# Nanobody edits against a Bacillus carrier domain-containing protein

Target, a carrier domain-containing protein from Bacillus: MLDTNNQFIEEKITQIVREVLETNDEINKQLELSELGMDSLASINLIVELEDAFDIVFNDNELLFENFSTIENIIKQIEKLQKNKINN

Starting nanobody (both chains numbered sequentially): DVQLVESGGGLVQPGGSLRLSCAASESIVSRFAMAWYRQGPGEQRELVAVIFPGGSTMYADSVKGRFTISRDNAKNMVYLLMSNLRPEDTAVYYCNRSRNGPWGQGTQVTVSS

In silico complex, binder last:
């Protein structure tokens, strides 16, 4: 059950990243997104879109560009916040 | 439905300043990230600045140090103070929670000598 939910989260995150980067390419989840043109503006857009798409609020200490530097890191951030939301 | 109304645009000389306002019809400004976007002639709409629910701000590199986003949660207002304006800042400016809309009419900022 958790593996299926993780695949849904990953697919949703990947689609948002593709939209922000304006690409249809397959993206390795460990690839540094800066190598695909993810600059600071794109990173800010990504954070805003993730909060909207997942109905979450990142804390100030979570708003670090390194937390969003790869799809894998983004998945970790989303899973952390969604687990807390579900357990409440 | 939430209505977002932008105002404060105008014609200004390079090096000048403007303060944009965004009035929200509901209490959303403290609950969600609020952002300013701009769209120049023939360009796609791009994010300029964001203020997060916790109060942290982030800026596009092209405006960092010149623009300041702020808010008044009690009045449901978001502001963009723009200083040292340049011709490339010419655009229609919009506020929103995300890039997916719906979009208001925006407020025109024109920087011209």

All structures and binding outcomes here are computational predictions, not measurements.

## Arg31→Thr

Binder Arg31, in CDR1, only grazes target Val57. The mutant is classified as affinity-neutral in prediction, and the starting design remains the incumbent. Threonine keeps the marginal contact, while binder Asn100 loses its hydrogen bond to target Glu49. The long, charged side chain seems dispensable here.

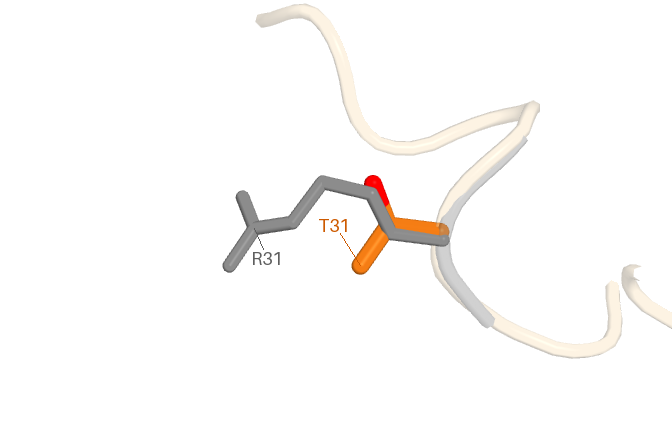
Arg31→Thr, with the old side chain gray and the new one orange; target residues, blue in these close-ups, are too distant to appear. The close-ups each come from a single predicted structure, whose polar contacts are dashed; some don't hold up in repeat predictions, and the text doesn't count them.

## Gly54→His

Binder Gly54, in CDR2, lies at the fringe of target Asp60. The variant behaves in the model as a binder equivalent to the incumbent and is not kept. Histidine rests against target Asn59, a contact probably too peripheral to add much.

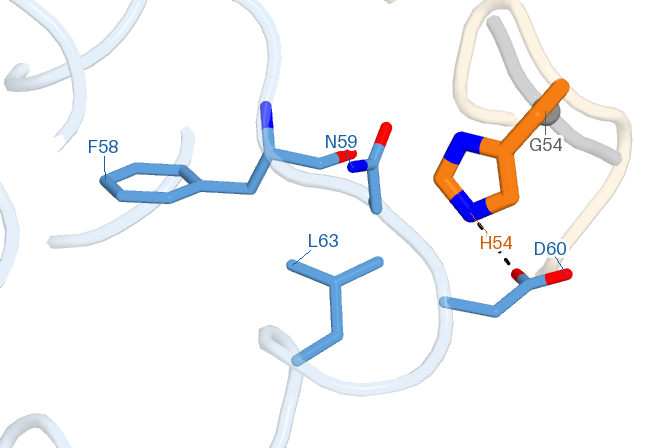
Gly54→His with target Phe58, Asn59, Asp60 and Leu63.

## Asn100→Tyr

Binder Asn100, in CDR3, hydrogen-bonds to target Glu49. Against the target, tyrosine makes for an essentially unchanged predicted binder, so the incumbent stays. It packs against Glu49 and hydrogen-bonds to target Glu19, while binder Ser98 stops packing against target Asp52. The gains and losses may cancel.

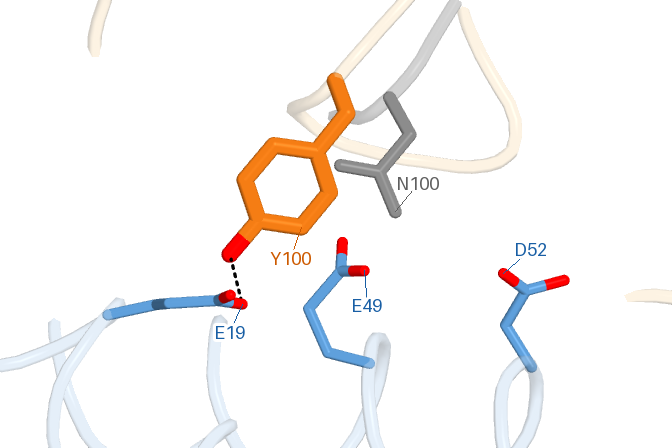
Asn100→Tyr with target Glu19, Glu49 and Asp52.

## Ser56→Asp

Binder Ser56, in CDR2, hydrogen-bonds to target Asp60. The predicted classification is strongly affinity-reducing, and the edit is discarded. No reliable pose emerges. Replacing a hydroxyl with a carboxylate likely turns a hydrogen bond into repulsion between two negative charges.

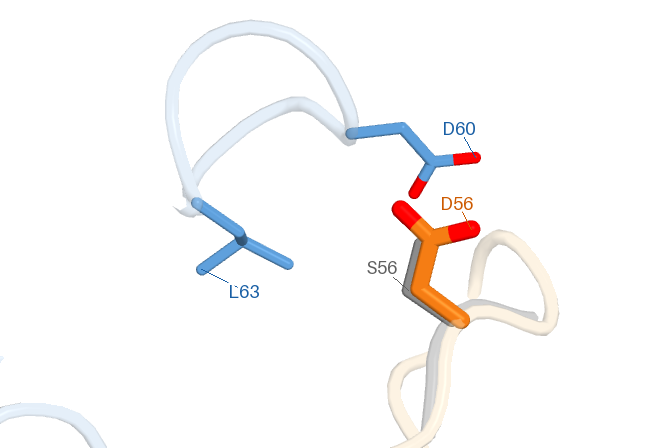
Ser56→Asp, laid onto the earlier design's pose, with target Asp60 and Leu63.

## Arg99→Leu/Asn100→Asp

Both CDR3 residues engage target Glu49: Arg99 through packing and a backbone hydrogen bond, Asn100 through another hydrogen bond. The variant is modelled as a compromised binder and is dropped. Its placement is uncertain. Removing a positive charge and adding a negative one plausibly suits this acidic patch poorly, though the mutant cannot apportion blame.

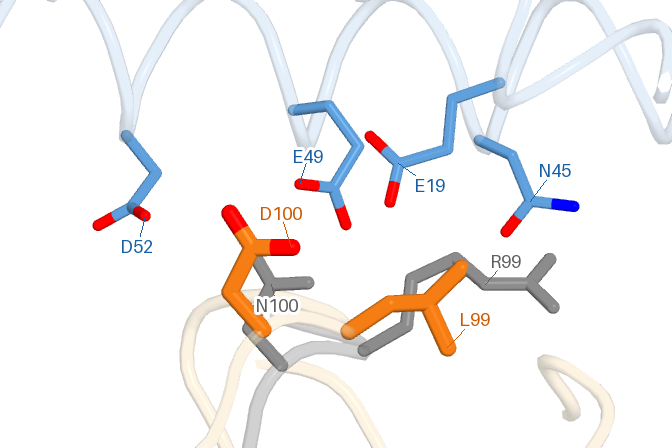
Arg99→Leu/Asn100→Asp with target Glu19, Asn45, Glu49 and Asp52.

## Met58→Asp/Arg99→Val

Binder Met58, in CDR2, nestles against target Ile44, Ile47, Leu63 and Phe65, while Arg99 engages target Glu49. Together the edits make for a much worse predicted binder, and neither is kept. The complex is not confidently modelled. Burying aspartate among hydrophobic side chains should be costly, but losing the arginine may also contribute.

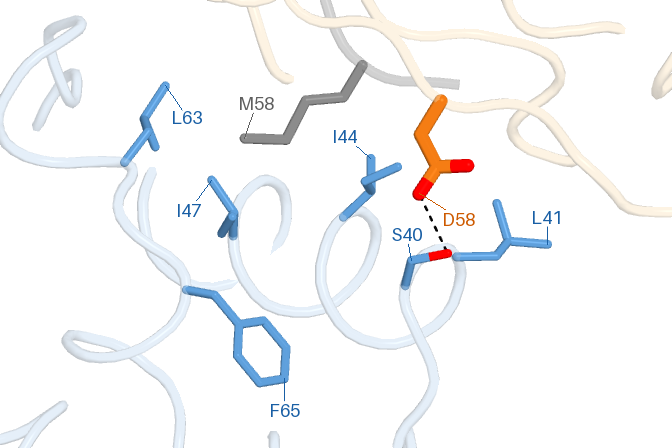
Met58→Asp with target Ser40, Leu41, Ile44, Ile47, Leu63 and Phe65.

## Asn100→Arg

This edit replaces the binder amide that hydrogen-bonds to target Glu49. The computed classification is affinity-neutral, leaving the incumbent in place. Arginine instead forms a salt bridge with target Asp52, apparently trading one polar interaction for another of similar worth.

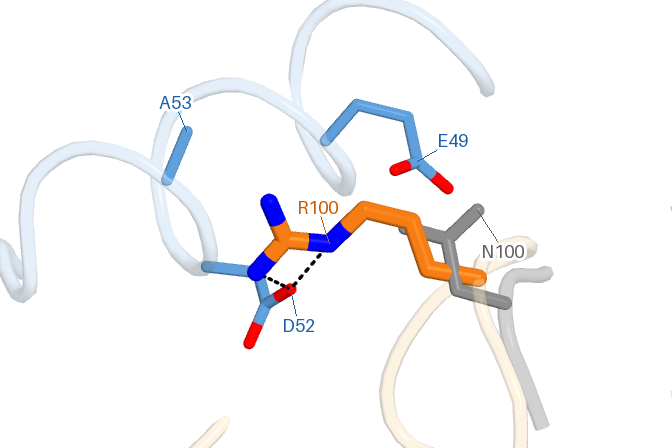
Asn100→Arg with target Glu49, Asp52 and Ala53.

## Ser98→Gly

Binder Ser98, in CDR3, sits against target Asp52. The variant is predicted to behave much like the incumbent and is not adopted. Glycine gives up that packing and merely brushes target Val48, suggesting that the serine side chain contributes little in this design.

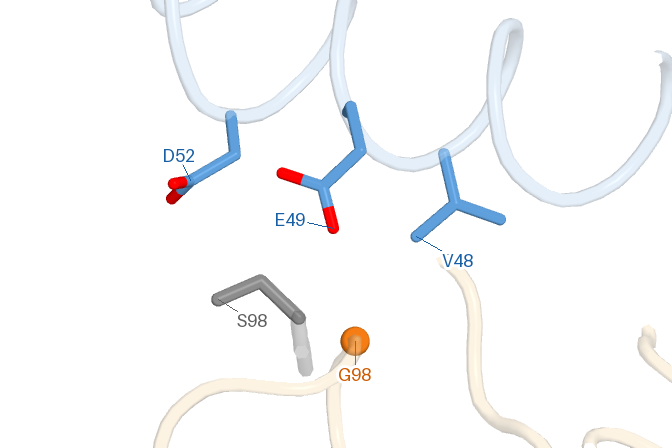
Ser98→Gly with target Val48, Glu49 and Asp52.

## Gly55→Pro

Binder Gly55, in CDR2, makes only glancing contact with target Asp60. Proline makes for a better predicted binder, and this mutant becomes the incumbent. The local contact stays marginal, but binder Arg97 adds a salt bridge to target Asp55. Proline restricts the backbone and may shift how the nanobody sits, so any benefit is probably indirect.

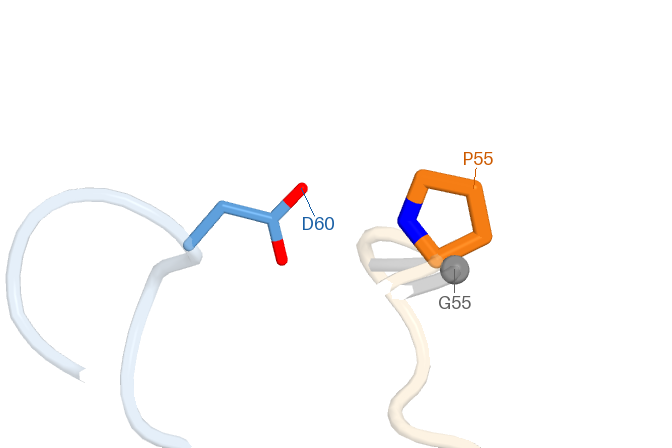
Gly55→Pro with target Asp60.

## Asn100→Asp

In the Pro55 incumbent, binder Asn100 still hydrogen-bonds to target Glu49. The mutant is classified as strongly affinity-reducing in prediction and is set aside. No dependable pose is found. Aspartate is nearly the same size as asparagine but lacks its side-chain hydrogen-bond donor, and its charge likely repels the target's carboxylates.

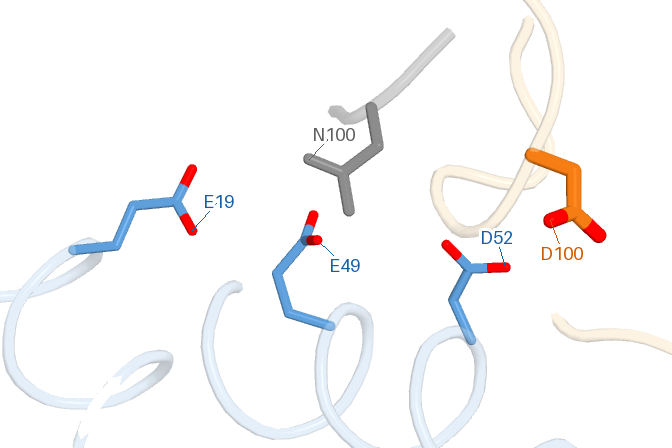
Asn100→Asp, laid onto the earlier design's pose, with target Glu19, Glu49 and Asp52.

## Phe52→Ser

Binder Phe52, in CDR2, packs against target Ile47, Glu51 and Leu63. The variant behaves as a severely compromised binder in the model and is rejected. It has no well-defined docking position. A small, polar serine presumably cannot cover the largely hydrophobic surface that the ring buries.

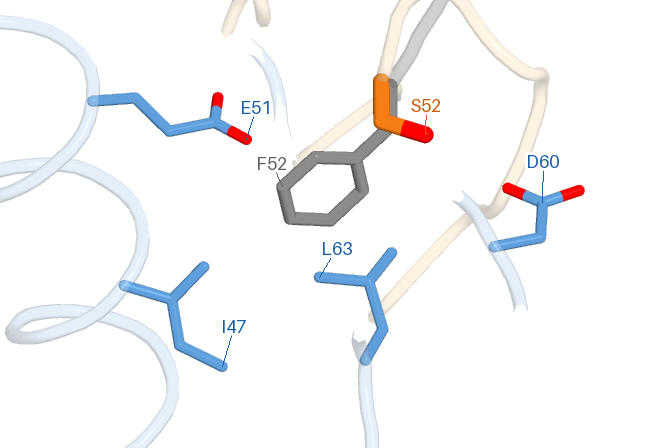
Phe52→Ser, laid onto the earlier design's pose, with target Ile47, Glu51, Asp60 and Leu63.

## Arg99→His

In the incumbent, binder Arg99 holds target Glu49 by a salt bridge as well as packing and a backbone hydrogen bond. Histidine makes for a far worse predicted binder and is not retained. The pose becomes uncertain. Shorter and mostly uncharged at neutral pH, histidine probably cannot replace arginine, in keeping with the two earlier mutants lacking it.

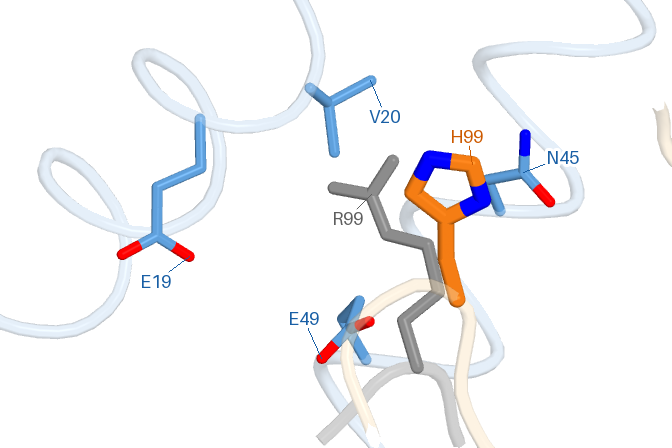
Arg99→His with target Glu19, Val20, Asn45 and Glu49.

## Tyr59→Arg/Arg97→His

Binder Tyr59, in CDR2, skims target Ile44, and Arg97, in CDR3, forms salt bridges with target Asp52 and Asp55. The predicted classification is strongly affinity-reducing, so the incumbent stands. No trustworthy complex results. Losing the salt bridges is a plausible cause, but an effect of the new charge at binder position 59 cannot be excluded.

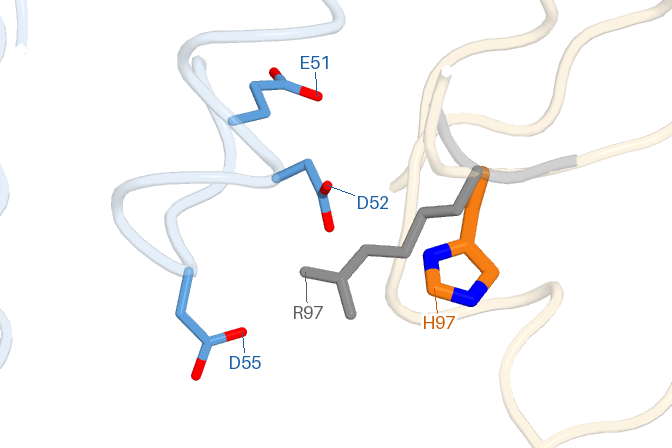
Arg97→His, laid onto the earlier design's pose, with target Glu51, Asp52 and Asp55.

## Pro53→Ser

Binder Pro53, in CDR2, packs against target Val57. The variant is modelled as an improved binder and becomes the incumbent, carrying Ser53 and Pro55. Serine hardly reaches Val57, but binder Phe52 gains packing against target Val48, while binder Met58 loses contact with target Ile47. Removing the proline ring may let the loop seat Phe52 more favorably.

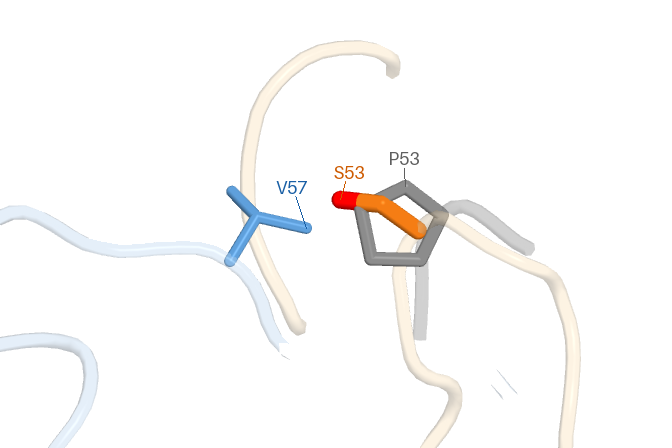
Pro53→Ser with target Val57.

## Ala33→Val

Binder Ala33, in CDR1, is just within reach of target Glu51. Valine makes for a much worse predicted binder, and alanine is retained. The new side chain packs against target Val48, and binder Ser56 loses a backbone hydrogen bond to target Asp60. The branched residue may crowd the interface, although these contacts do not explain so large a decline.

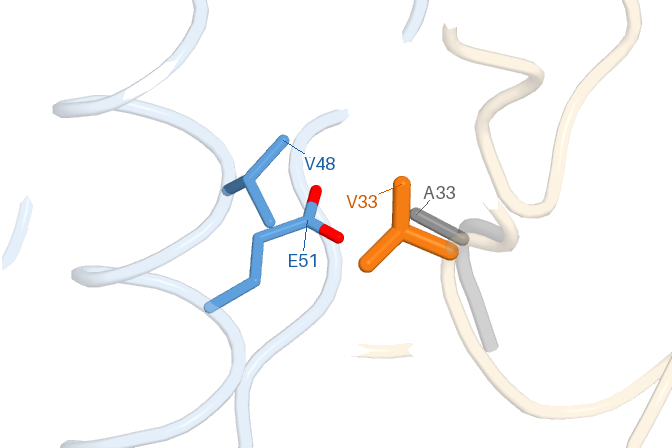
Ala33→Val with target Val48 and Glu51.

## Asn100→Phe

Binder Asn100 retains its hydrogen bond to target Glu49 in the incumbent. The computed classification is strongly affinity-reducing, and the edit is dropped. Phenylalanine packs against target Glu19 and Glu49. Binder Ser98 leaves target Asp52 to hydrogen-bond with Glu49, and binder Arg99 gains a hydrogen bond to the Glu19 backbone. Unlike asparagine, tyrosine and arginine, phenylalanine offers these carboxylates no side-chain donor, which may explain the result, though tyrosine and arginine were tried in an earlier design.

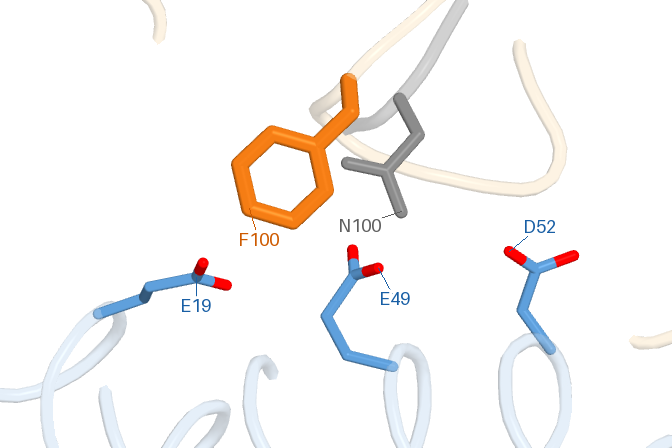
Asn100→Phe with target Glu19, Glu49 and Asp52.

## Arg31→Phe

Binder Arg31 still has only a marginal contact with target Val57. The variant is predicted to be a severely compromised binder and is discarded. No convincing pose is obtained, and the contacts do not explain why. Since threonine was tolerated earlier, the aromatic ring may matter more than the lost charge.

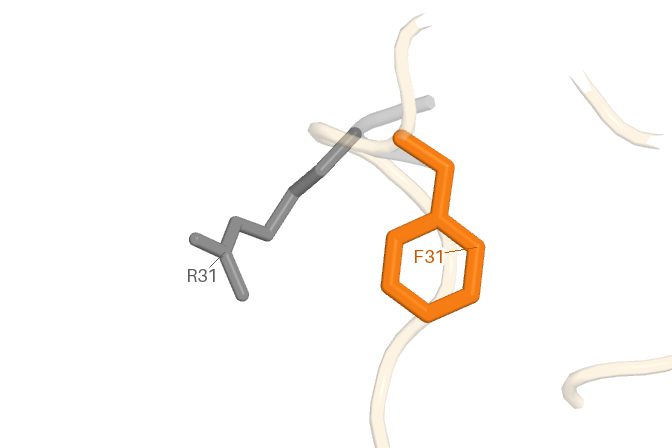
Arg31→Phe, laid onto the earlier design's pose, with no target residue near enough to draw.

## Ser53→Ala/Pro55→Gly

In CDR2, binder Ser53 grazes target Val57 and binder Pro55 grazes target Asp60. Against the target, the pair makes for a better predicted binder, which becomes the incumbent. Both contacts stay slight, and binder Ser56 loses its backbone hydrogen bond to Asp60. The contacts do not account for the gain, and neither edit can be credited alone. Proline at position 55 may help only alongside certain neighbors.

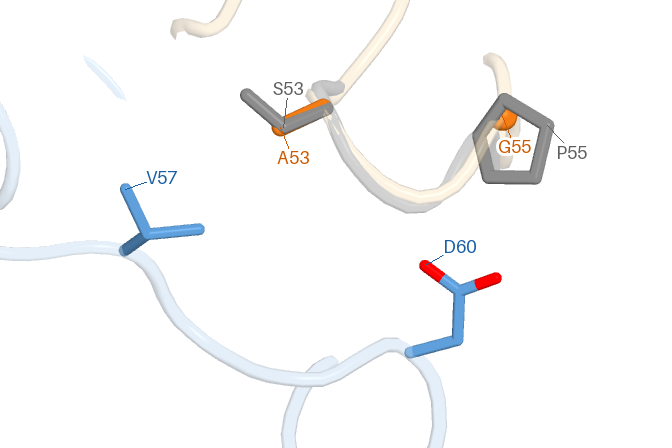
Ser53→Ala/Pro55→Gly with target Val57 and Asp60.

## The resulting design and the target's preferences

The best design overall is the Ser53→Ala/Pro55→Gly mutant: DVQLVESGGGLVQPGGSLRLSCAASESIVSRFAMAWYRQGPGEQRELVAVIFAGGSTMYADSVKGRFTISRDNAKNMVYLLMSNLRPEDTAVYYCNRSRNGPWGQGTQVTVSS

With Gly55 restored, it differs from the starting nanobody only by Pro53→Ala, which isolates that edit. Its predicted binding is far better than that of the start, and its interface is modelled with moderate confidence.

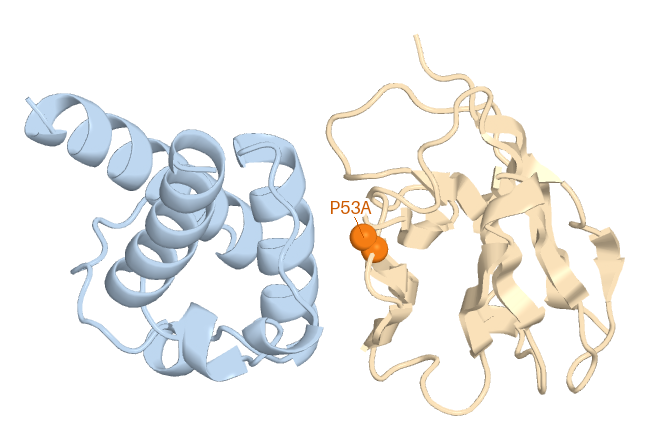
The final complex, with the target pale blue, the binder pale orange and the side chain that differs from the start as orange spheres.

The predictions favor nonpolar side chains over the target's hydrophobic, largely helical face. Binder Phe52 covers target Ile47, Val48, Glu51 and Leu63, and appears to need its bulk. Binder Met58 covers target Ile44, Ile47, Leu63 and Phe65, though it was changed only in a double mutant. Two unedited binder residues complete the patch: framework Leu47 against target Leu41, Ile44 and Asn45, and Val50 against target Val48.

Along the acidic border, the predictions favor positive charges and hydrogen-bond donors. Binder Arg99 and Asn100 meet target Glu49, binder Arg97 and Ser98 meet target Asp52, and binder Ser56 meets target Asp60. The case for Arg99 is more direct than that for Arg97, which was never changed alone. Binder position 100 also tolerates tyrosine or arginine, and position 98 glycine.

At binder position 53, a small residue is favored over proline, possibly for its effect on loop shape. The changes to avoid in the binder are aspartate at 56 or 100, serine at 52, histidine at 99, valine at 33 and phenylalanine at 31 or 100. Additional contacts do not by themselves improve predicted binding.